Engineer: The site on this target, a DivIVA domain-containing protein from Nonomuraea, mixes nonpolar helical surface with acidic and basic side chains. How does a minibinder cover the greasy parts while accommodating the charges?

The target is: MNRFPRVMGMRSGYDPVEVDALIGRIEATLGRGPRDIEQVTADDVRRATFRARRGGYQETAVDFALEAFVVALETRAKSPVRLAMAEPTGEMLREEWFETQAARVERVAFRPGRMGTGYNEDEVDAFLDRIVATLRGTTDYPVTAKDVREAKFSTVLLRPGYLIADVDSFLAGIADVLKQRA

The starting binder is: SDLSDEEKRALIYIMGREQREYFRRLLEEYLPDLDEDELDEAVDRYEDRFIARAEEDLDRFMEYLEDMLRRRQ

Predicted complex (target, then binder):
Amino acid sequence: MNRFPRVMGMRSGYDPVEVDALIGRIEATLGRGPRDIEQVTADDVRRATFRARRGGYQETAVDFALEAFVVALETRAKSPVRLAMAEPTGEMLREEWFETQAARVERVAFRPGRMGTGYNEDEVDAFLDRIVATLRGTTDYPVTAKDVREAKFSTVLLRPGYLIADVDSFLAGIADVLKQRA
Amino acid sequence: SDLSDEEKRALIYIMGREQREYFRRLLEEYLPDLDEDELDEAVDRYEDRFIARAEEDLDRFMEYLEDMLRRRQ
């Protein structure tokens, strides 16, 4: 699964494992992860370095994305109104975060696949509805991280379906979210 | 193709304006509680940083653009 374009041939780029790990910490800091993940500052991101890897991520694509995240982190830090509201408890912040994730699942859109290479939309949509209900705590039959990682969807042959890579990438992130739910 | 430095800077400015929409969507995803003024200010700051970084190394930025455009053909 690739967040960024890979360099071609024998050329070196940034180590995708290290880049993905930093972006995961950035996303958690911005409210897209549990608060017990080590947070990162804009300065930490500016100072970050990555090992070179053959076929790694294209350096310039990563560098521009990190500039965007630096501005996002600085913007979050400068917004005292969001931080000066009544100090929420840890549990209250968790529930807001899970509701934010549920809304993200409801809003998700996947690119169309190609003929014979897309997931059945109805199966994916039904599974996403179960995930939403789980994240909101409105079901007696919650979906687990294991269920998400083991989910299987049929492919469609004579229409595009949902692009498999988009669905798999999205669900991998949701598995991490569900792992964090109490 | 050999663009003058003036032509490269003009292209950076145009690309900077295009980057505003990309970053706005990113902020709406990650910081959904920003009001419109906070959002606009952050987008302005990102555009400024994008332009500054591109101007810092014009040749590297142009190489990136050419590679990106080549990939989309």

Analyst: We can compare each candidate with the reference, meaning the best binder so far. Every structure and outcome here is computed, not measured.

Engineer: Take p.Glu7Asp/p.Ala42Ile. Binder Glu7 has no steady contact, while Ala42, in helix 2, rests against target Thr75. Is this bad news for binding?

Analyst: Yes, the prediction is worse, and the candidate has no reliable pose. Branched isoleucine may crowd target Thr75, though the two substitutions cannot be separated.

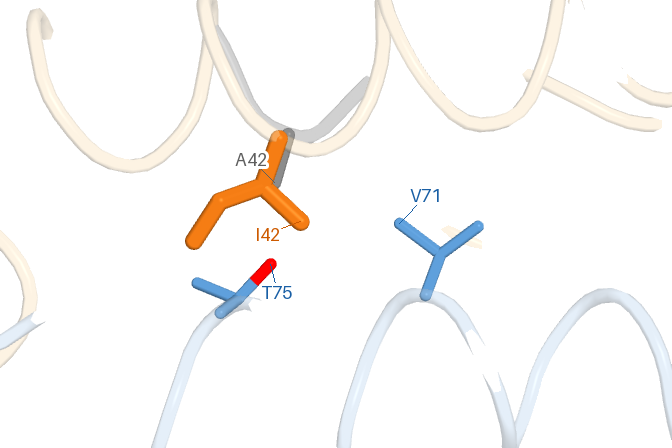
Binder p.Ala42Ile is overlaid on the earlier pose, with the old side chain gray, the new one orange, and target Val71 and Thr75 blue. The close-ups each come from a single predicted structure, whose polar contacts are dashed; the discussion ignores those that don't recur across predictions.

Engineer: In helix 3, binder Tyr64 covers target Thr60, Ala61 and Phe64, and binder Arg71 grazes target Pro5 through Met8 and Gln58. Is p.Tyr64Phe/p.Arg71Ala better, worse or the same?

Analyst: About the same in the prediction, so the reference stays. Phenylalanine keeps the ring's partners, and alanine makes no steady contact. The tyrosine hydroxyl therefore seems to add little.

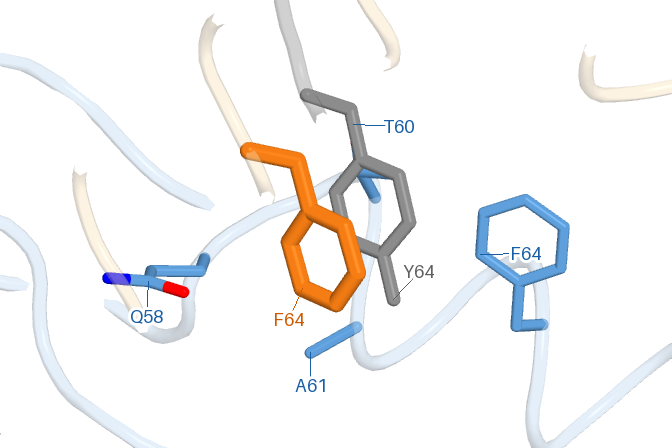
Binder p.Tyr64Phe is shown with target Gln58, Thr60, Ala61 and Phe64.

Engineer: Binder Leu31, in a loop, lies against target Thr75 and Arg76. Weaker or stronger with p.Leu31Tyr?

Analyst: Predicted to be far weaker, with no dependable placement. The longer, rigid tyrosine probably fits poorly where leucine meets the target helix.

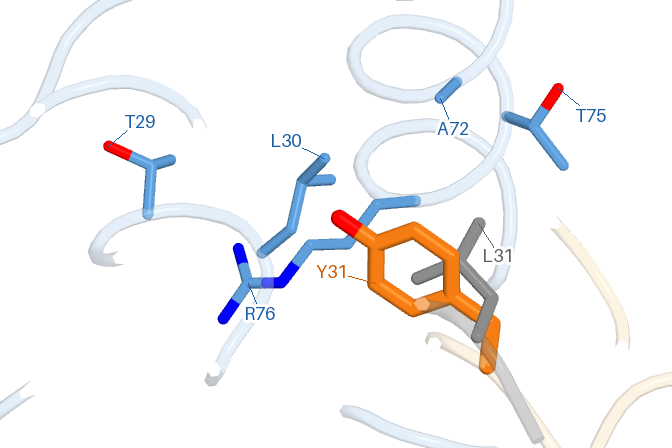
Binder p.Leu31Tyr is overlaid on the earlier pose beside target Thr29, Leu30, Ala72, Thr75 and Arg76.

Engineer: Binder Leu26 brushes target Ala68 and Ala72. Binder Tyr30 hydrogen-bonds to target Glu27 and nestles among Glu27, Leu30, Arg32 and Phe69. Predict the consequence of p.Leu26Val/p.Tyr30Gln for engagement.

Analyst: Weaker engagement is expected, and the pose is uncertain. Glutamine can hydrogen-bond but lacks a broad aromatic face, which plausibly matters here. The shorter valine may also contribute.

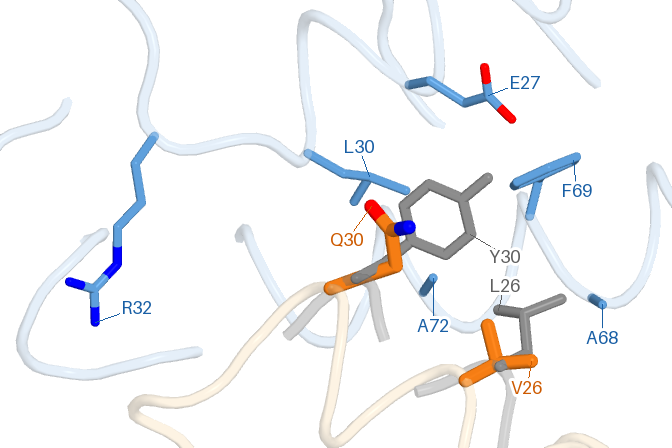
Binder p.Leu26Val/p.Tyr30Gln is shown with target Glu27, Leu30, Arg32, Ala68, Phe69 and Ala72.

Engineer: The binder's loop residue Leu34 touches target Thr75. Briefly, p.Leu34Trp and binding?

Analyst: It impairs predicted binding. No trustworthy pose emerges, so I can only infer that the indole is too bulky there.

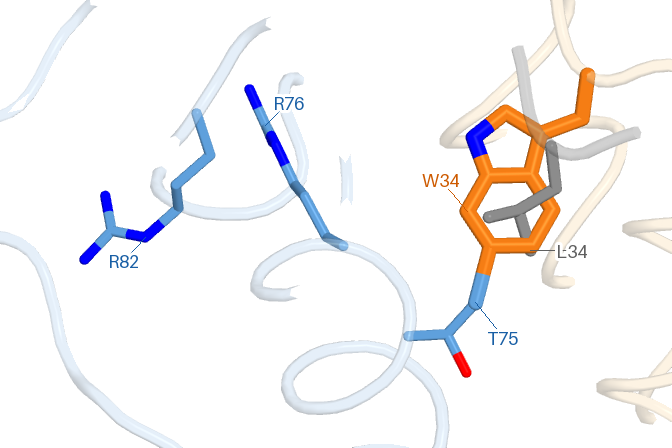
Binder p.Leu34Trp appears with target Thr75, Arg76 and Arg82.

Engineer: Binder Phe61, in helix 3, meets target Phe64. Tighter or looser after p.Phe61Val?

Analyst: Neither, really, as modelled. The pose shifts and valine still reaches target Phe64, suggesting that a smaller nonpolar group can serve. The starting design remains the reference.

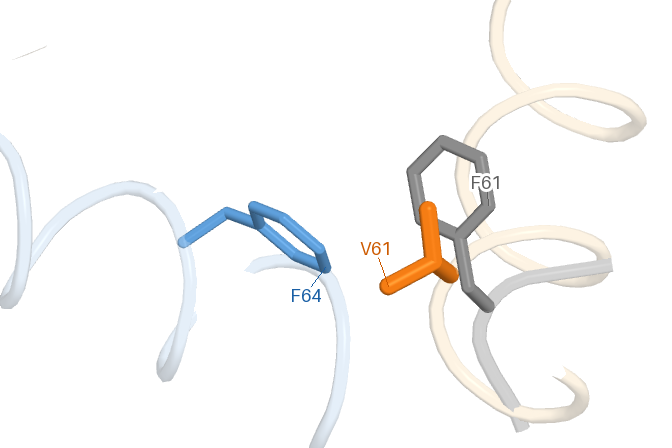
Binder p.Phe61Val is shown by target Phe64, with the old binder overlaid on the new pose.

Engineer: Binder Tyr22, in helix 1, has no steady contact, while Tyr46, in helix 2, lies across target Glu67, Ala68 and Val71. Is p.Tyr22Pro/p.Tyr46Ile bad news?

Analyst: No, it is predicted to be good news, and this becomes the reference. Proline makes no steady contact, and isoleucine keeps target Ala68 and Val71. Binder Arg49 now leans on target Glu67, while binder Phe23 loses target Val71 and binder Ala42 loses target Thr75. Compact isoleucine may suit this small nonpolar patch, but proline could also reshape helix 1, so this pair alone cannot assign credit.

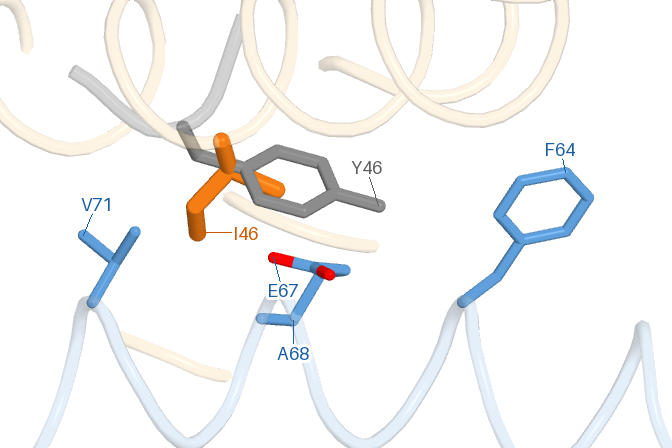
Binder p.Tyr46Ile is shown with target Phe64, Glu67, Ala68 and Val71.

Engineer: Binder Ala52 and Glu55, in helix 2, have no lasting target contacts. Is p.Ala52Asp/p.Glu55Arg better, worse or the same?

Analyst: Computed to be worse. Neither new residue engages the target steadily, so contacts do not explain it. Aspartate's low helix propensity is one possibility.

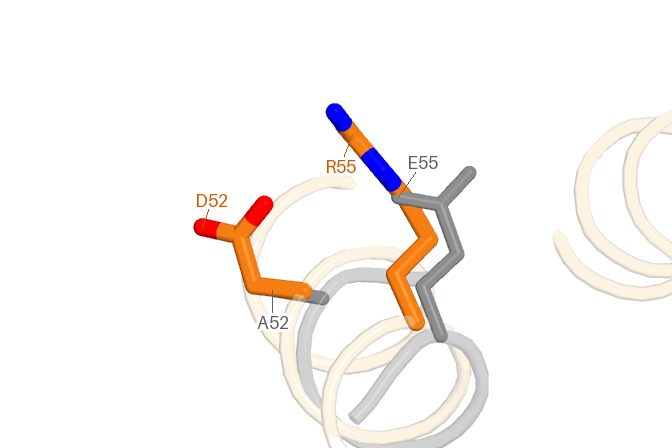
Binder p.Ala52Asp/p.Glu55Arg is shown with no target residue near enough to draw.

Engineer: In this reference, binder Leu34 touches target Thr75 and Arg82. Weaker or stronger with p.Leu34Glu?

Analyst: Weaker, by prediction. Glutamate keeps target Thr75 and hydrogen-bonds to Ser79 but loses Arg82, and binder Arg60 loses its salt bridge to target Asp63. Since tryptophan also fares worse, the position seems to prefer a medium-sized nonpolar side chain.

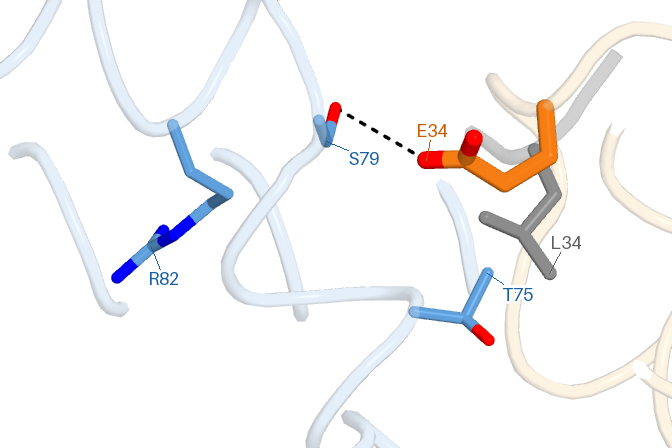
Binder p.Leu34Glu appears with target Thr75, Ser79 and Arg82.

Engineer: Binder Glu29, late in helix 1, hydrogen-bonds through its backbone to target Arg32. What does p.Glu29Tyr mean for engagement?

Analyst: Stronger engagement is predicted, and the substitution joins the reference. The backbone bond persists, and the ring now lies against target Arg32. Aromatic faces pair well with arginine, which probably explains the gain.

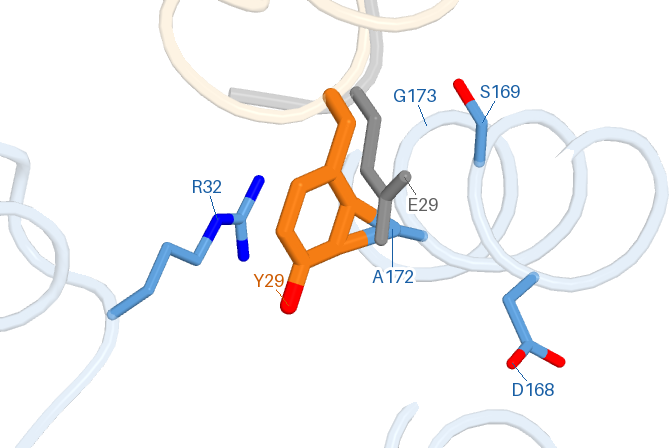
Binder p.Glu29Tyr is shown with target Arg32, Asp168, Ser169, Ala172 and Gly173, with the old binder overlaid on the new pose.

Engineer: Binder Phe23 rests on target Ala68. Binder Arg53, in helix 2, touches target Asp63 and Phe64 and forms salt bridges with Asp63 and Glu67. Briefly, p.Phe23Trp/p.Arg53Lys and binding?

Analyst: Predicted binding improves, and both are carried forward. Tryptophan only skims target Ala68. Lysine lies along target Phe64 and Glu67, keeping the Glu67 bridge but leaving Asp63. Binder Arg60 gains contact with target Thr60 and loses its bridge to Glu59. The helices may settle more comfortably, but the contacts offer no clear explanation, and neither substitution is isolated.

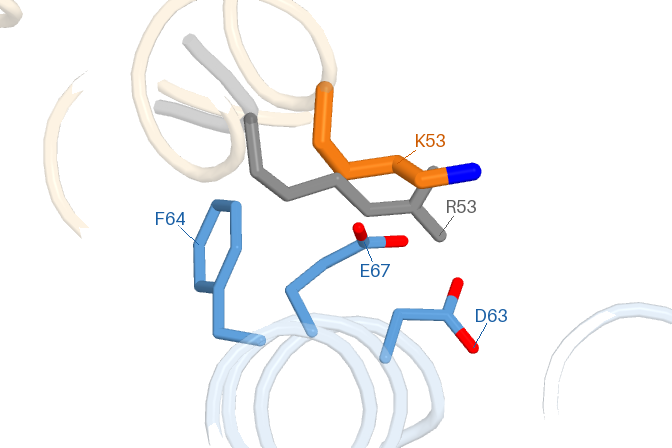
Binder p.Arg53Lys is shown with target Asp63, Phe64 and Glu67.

Engineer: Binder Leu27, in helix 1, sits against target Ala72. Tighter or looser after p.Leu27Pro?

Analyst: Far looser, as modelled. Proline has no steady contact. Binder Leu26 picks up target Ala68 and binder Tyr64 picks up target Gln58, while binder Arg60 stops resting on target Thr60. Proline probably both removes a useful nonpolar contact and distorts the helix at the interface.

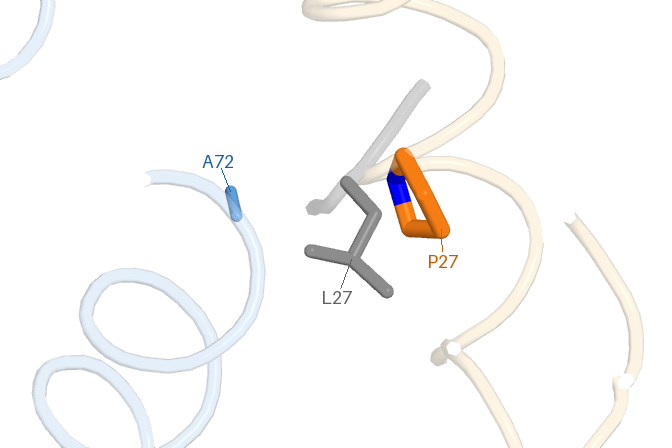
Binder p.Leu27Pro appears with target Ala72.

Engineer: Binder Leu31 now touches target Ala72, Thr75 and Arg76, and binder Lys53 meets target Phe64 and pairs with Glu67. Is p.Leu31Tyr/p.Lys53Leu bad news?

Analyst: Yes, the prediction is far worse. Tyrosine keeps those neighbours and hydrogen-bonds to the backbone of target Ala72 and Arg76. The new leucine touches target Asp63, Phe64 and Glu67 without a salt bridge. Losing the charge may hurt, but p.Leu31Tyr alone is also far worse in the starting design, so I suspect the new hydrogen bonds cannot offset an awkward fit.

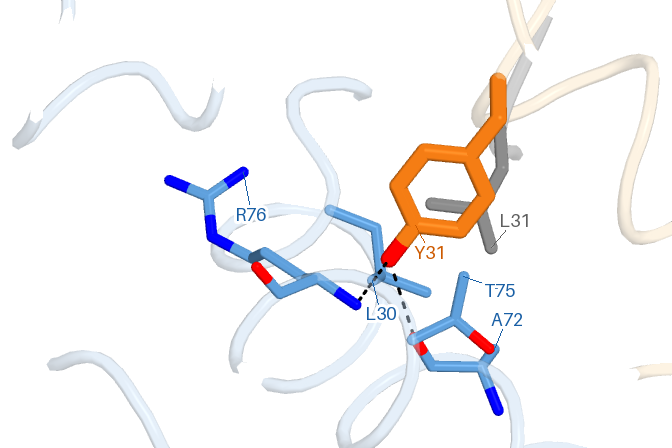
Binder p.Leu31Tyr is shown with target Leu30, Ala72, Thr75 and Arg76.

Engineer: Binder Gly16, in helix 1, has no steady contact, and Tyr29 holds target Arg32 by ring and backbone. Is p.Gly16Ala/p.Tyr29Glu better, worse or the same?

Analyst: Worse in the prediction. Alanine gains no steady contact, and glutamate keeps only the backbone bond. Given the earlier gain from tyrosine alone, losing the ring is the likely cause, even though glutamate's charge complements arginine.

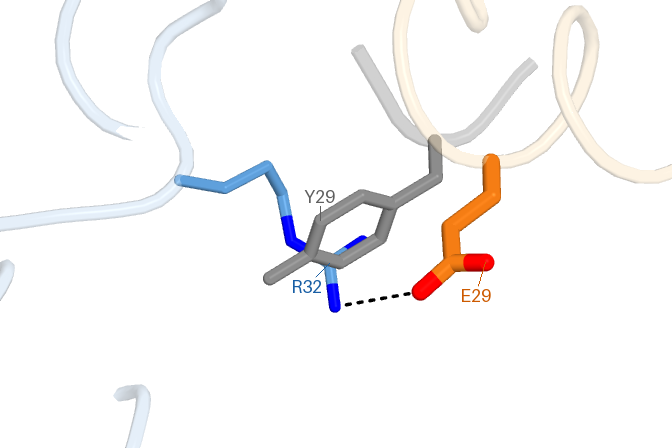
Binder p.Tyr29Glu appears with target Arg32.

Engineer: Binder Ile46 sits on target Ala68 and Val71. Weaker or stronger with p.Ile46Tyr?

Analyst: Predicted to be far weaker. Tyrosine touches the same residues, but binder Arg49 no longer lies against target Glu67. This isolates position 46 and supports isoleucine's part in the earlier paired gain, perhaps because a compact side chain lets its neighbours approach the target.

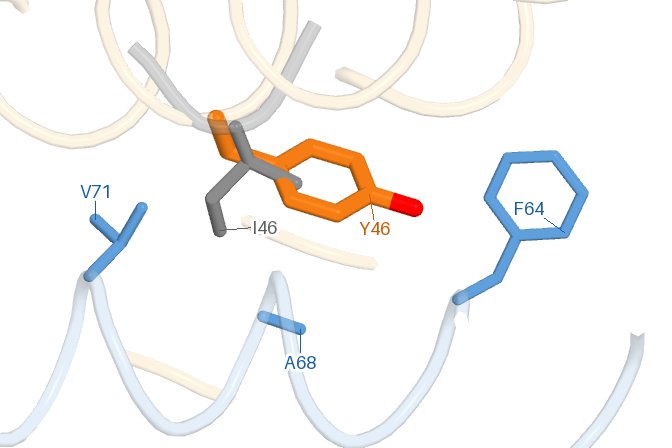
Binder p.Ile46Tyr is shown with target Phe64, Ala68 and Val71.

Engineer: Which candidate ranks best overall?

Analyst: The one carrying p.Tyr22Pro/p.Phe23Trp/p.Glu29Tyr/p.Tyr46Ile/p.Arg53Lys. It ranks far above the start, with a confidently predicted interface.

Its sequence is: SDLSDEEKRALIYIMGREQREPWRRLLEYYLPDLDEDELDEAVDRIEDRFIAKAEEDLDRFMEYLEDMLRRRQ

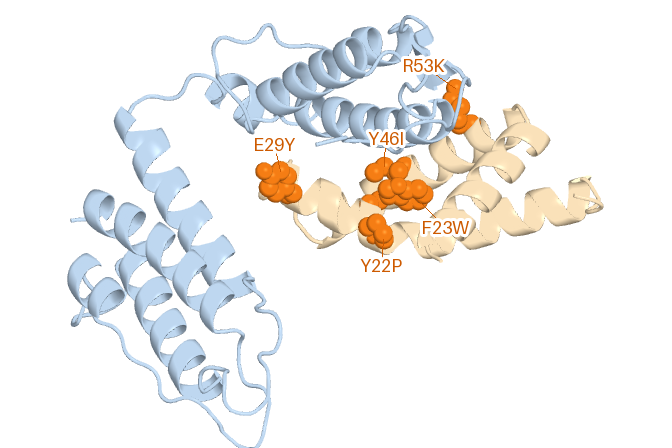
The whole final complex shows the target in pale blue, the binder in pale orange, and side chains differing from the start as orange spheres.

Engineer: What does this target want from a binder?

Analyst: The predictions favor medium-sized aliphatic side chains along the target helix from Ala68 to Arg76, supplied by binder Leu27, Leu31, Leu34 and Ile46. Around target Arg32 they favor aromatic rings: binder Tyr29 and probably Tyr30. Target Phe64 is surrounded by binder Phe50, Lys53, Ala54, Phe61 and Tyr64, with valine tolerated at 61 and apparently phenylalanine at 64.

Positive charges meet the target's acids: binder Arg45 pairs with target Glu74, binder Arg49 and Lys53 with target Glu67, and binder Arg60 with target Asp63, although no candidate isolates their value. In the binder, the predictions argue against tyrosine at 31 or 46, tryptophan or glutamate at 34, proline at 27, and trading the rings at 29 and probably 30 for flexible polar side chains.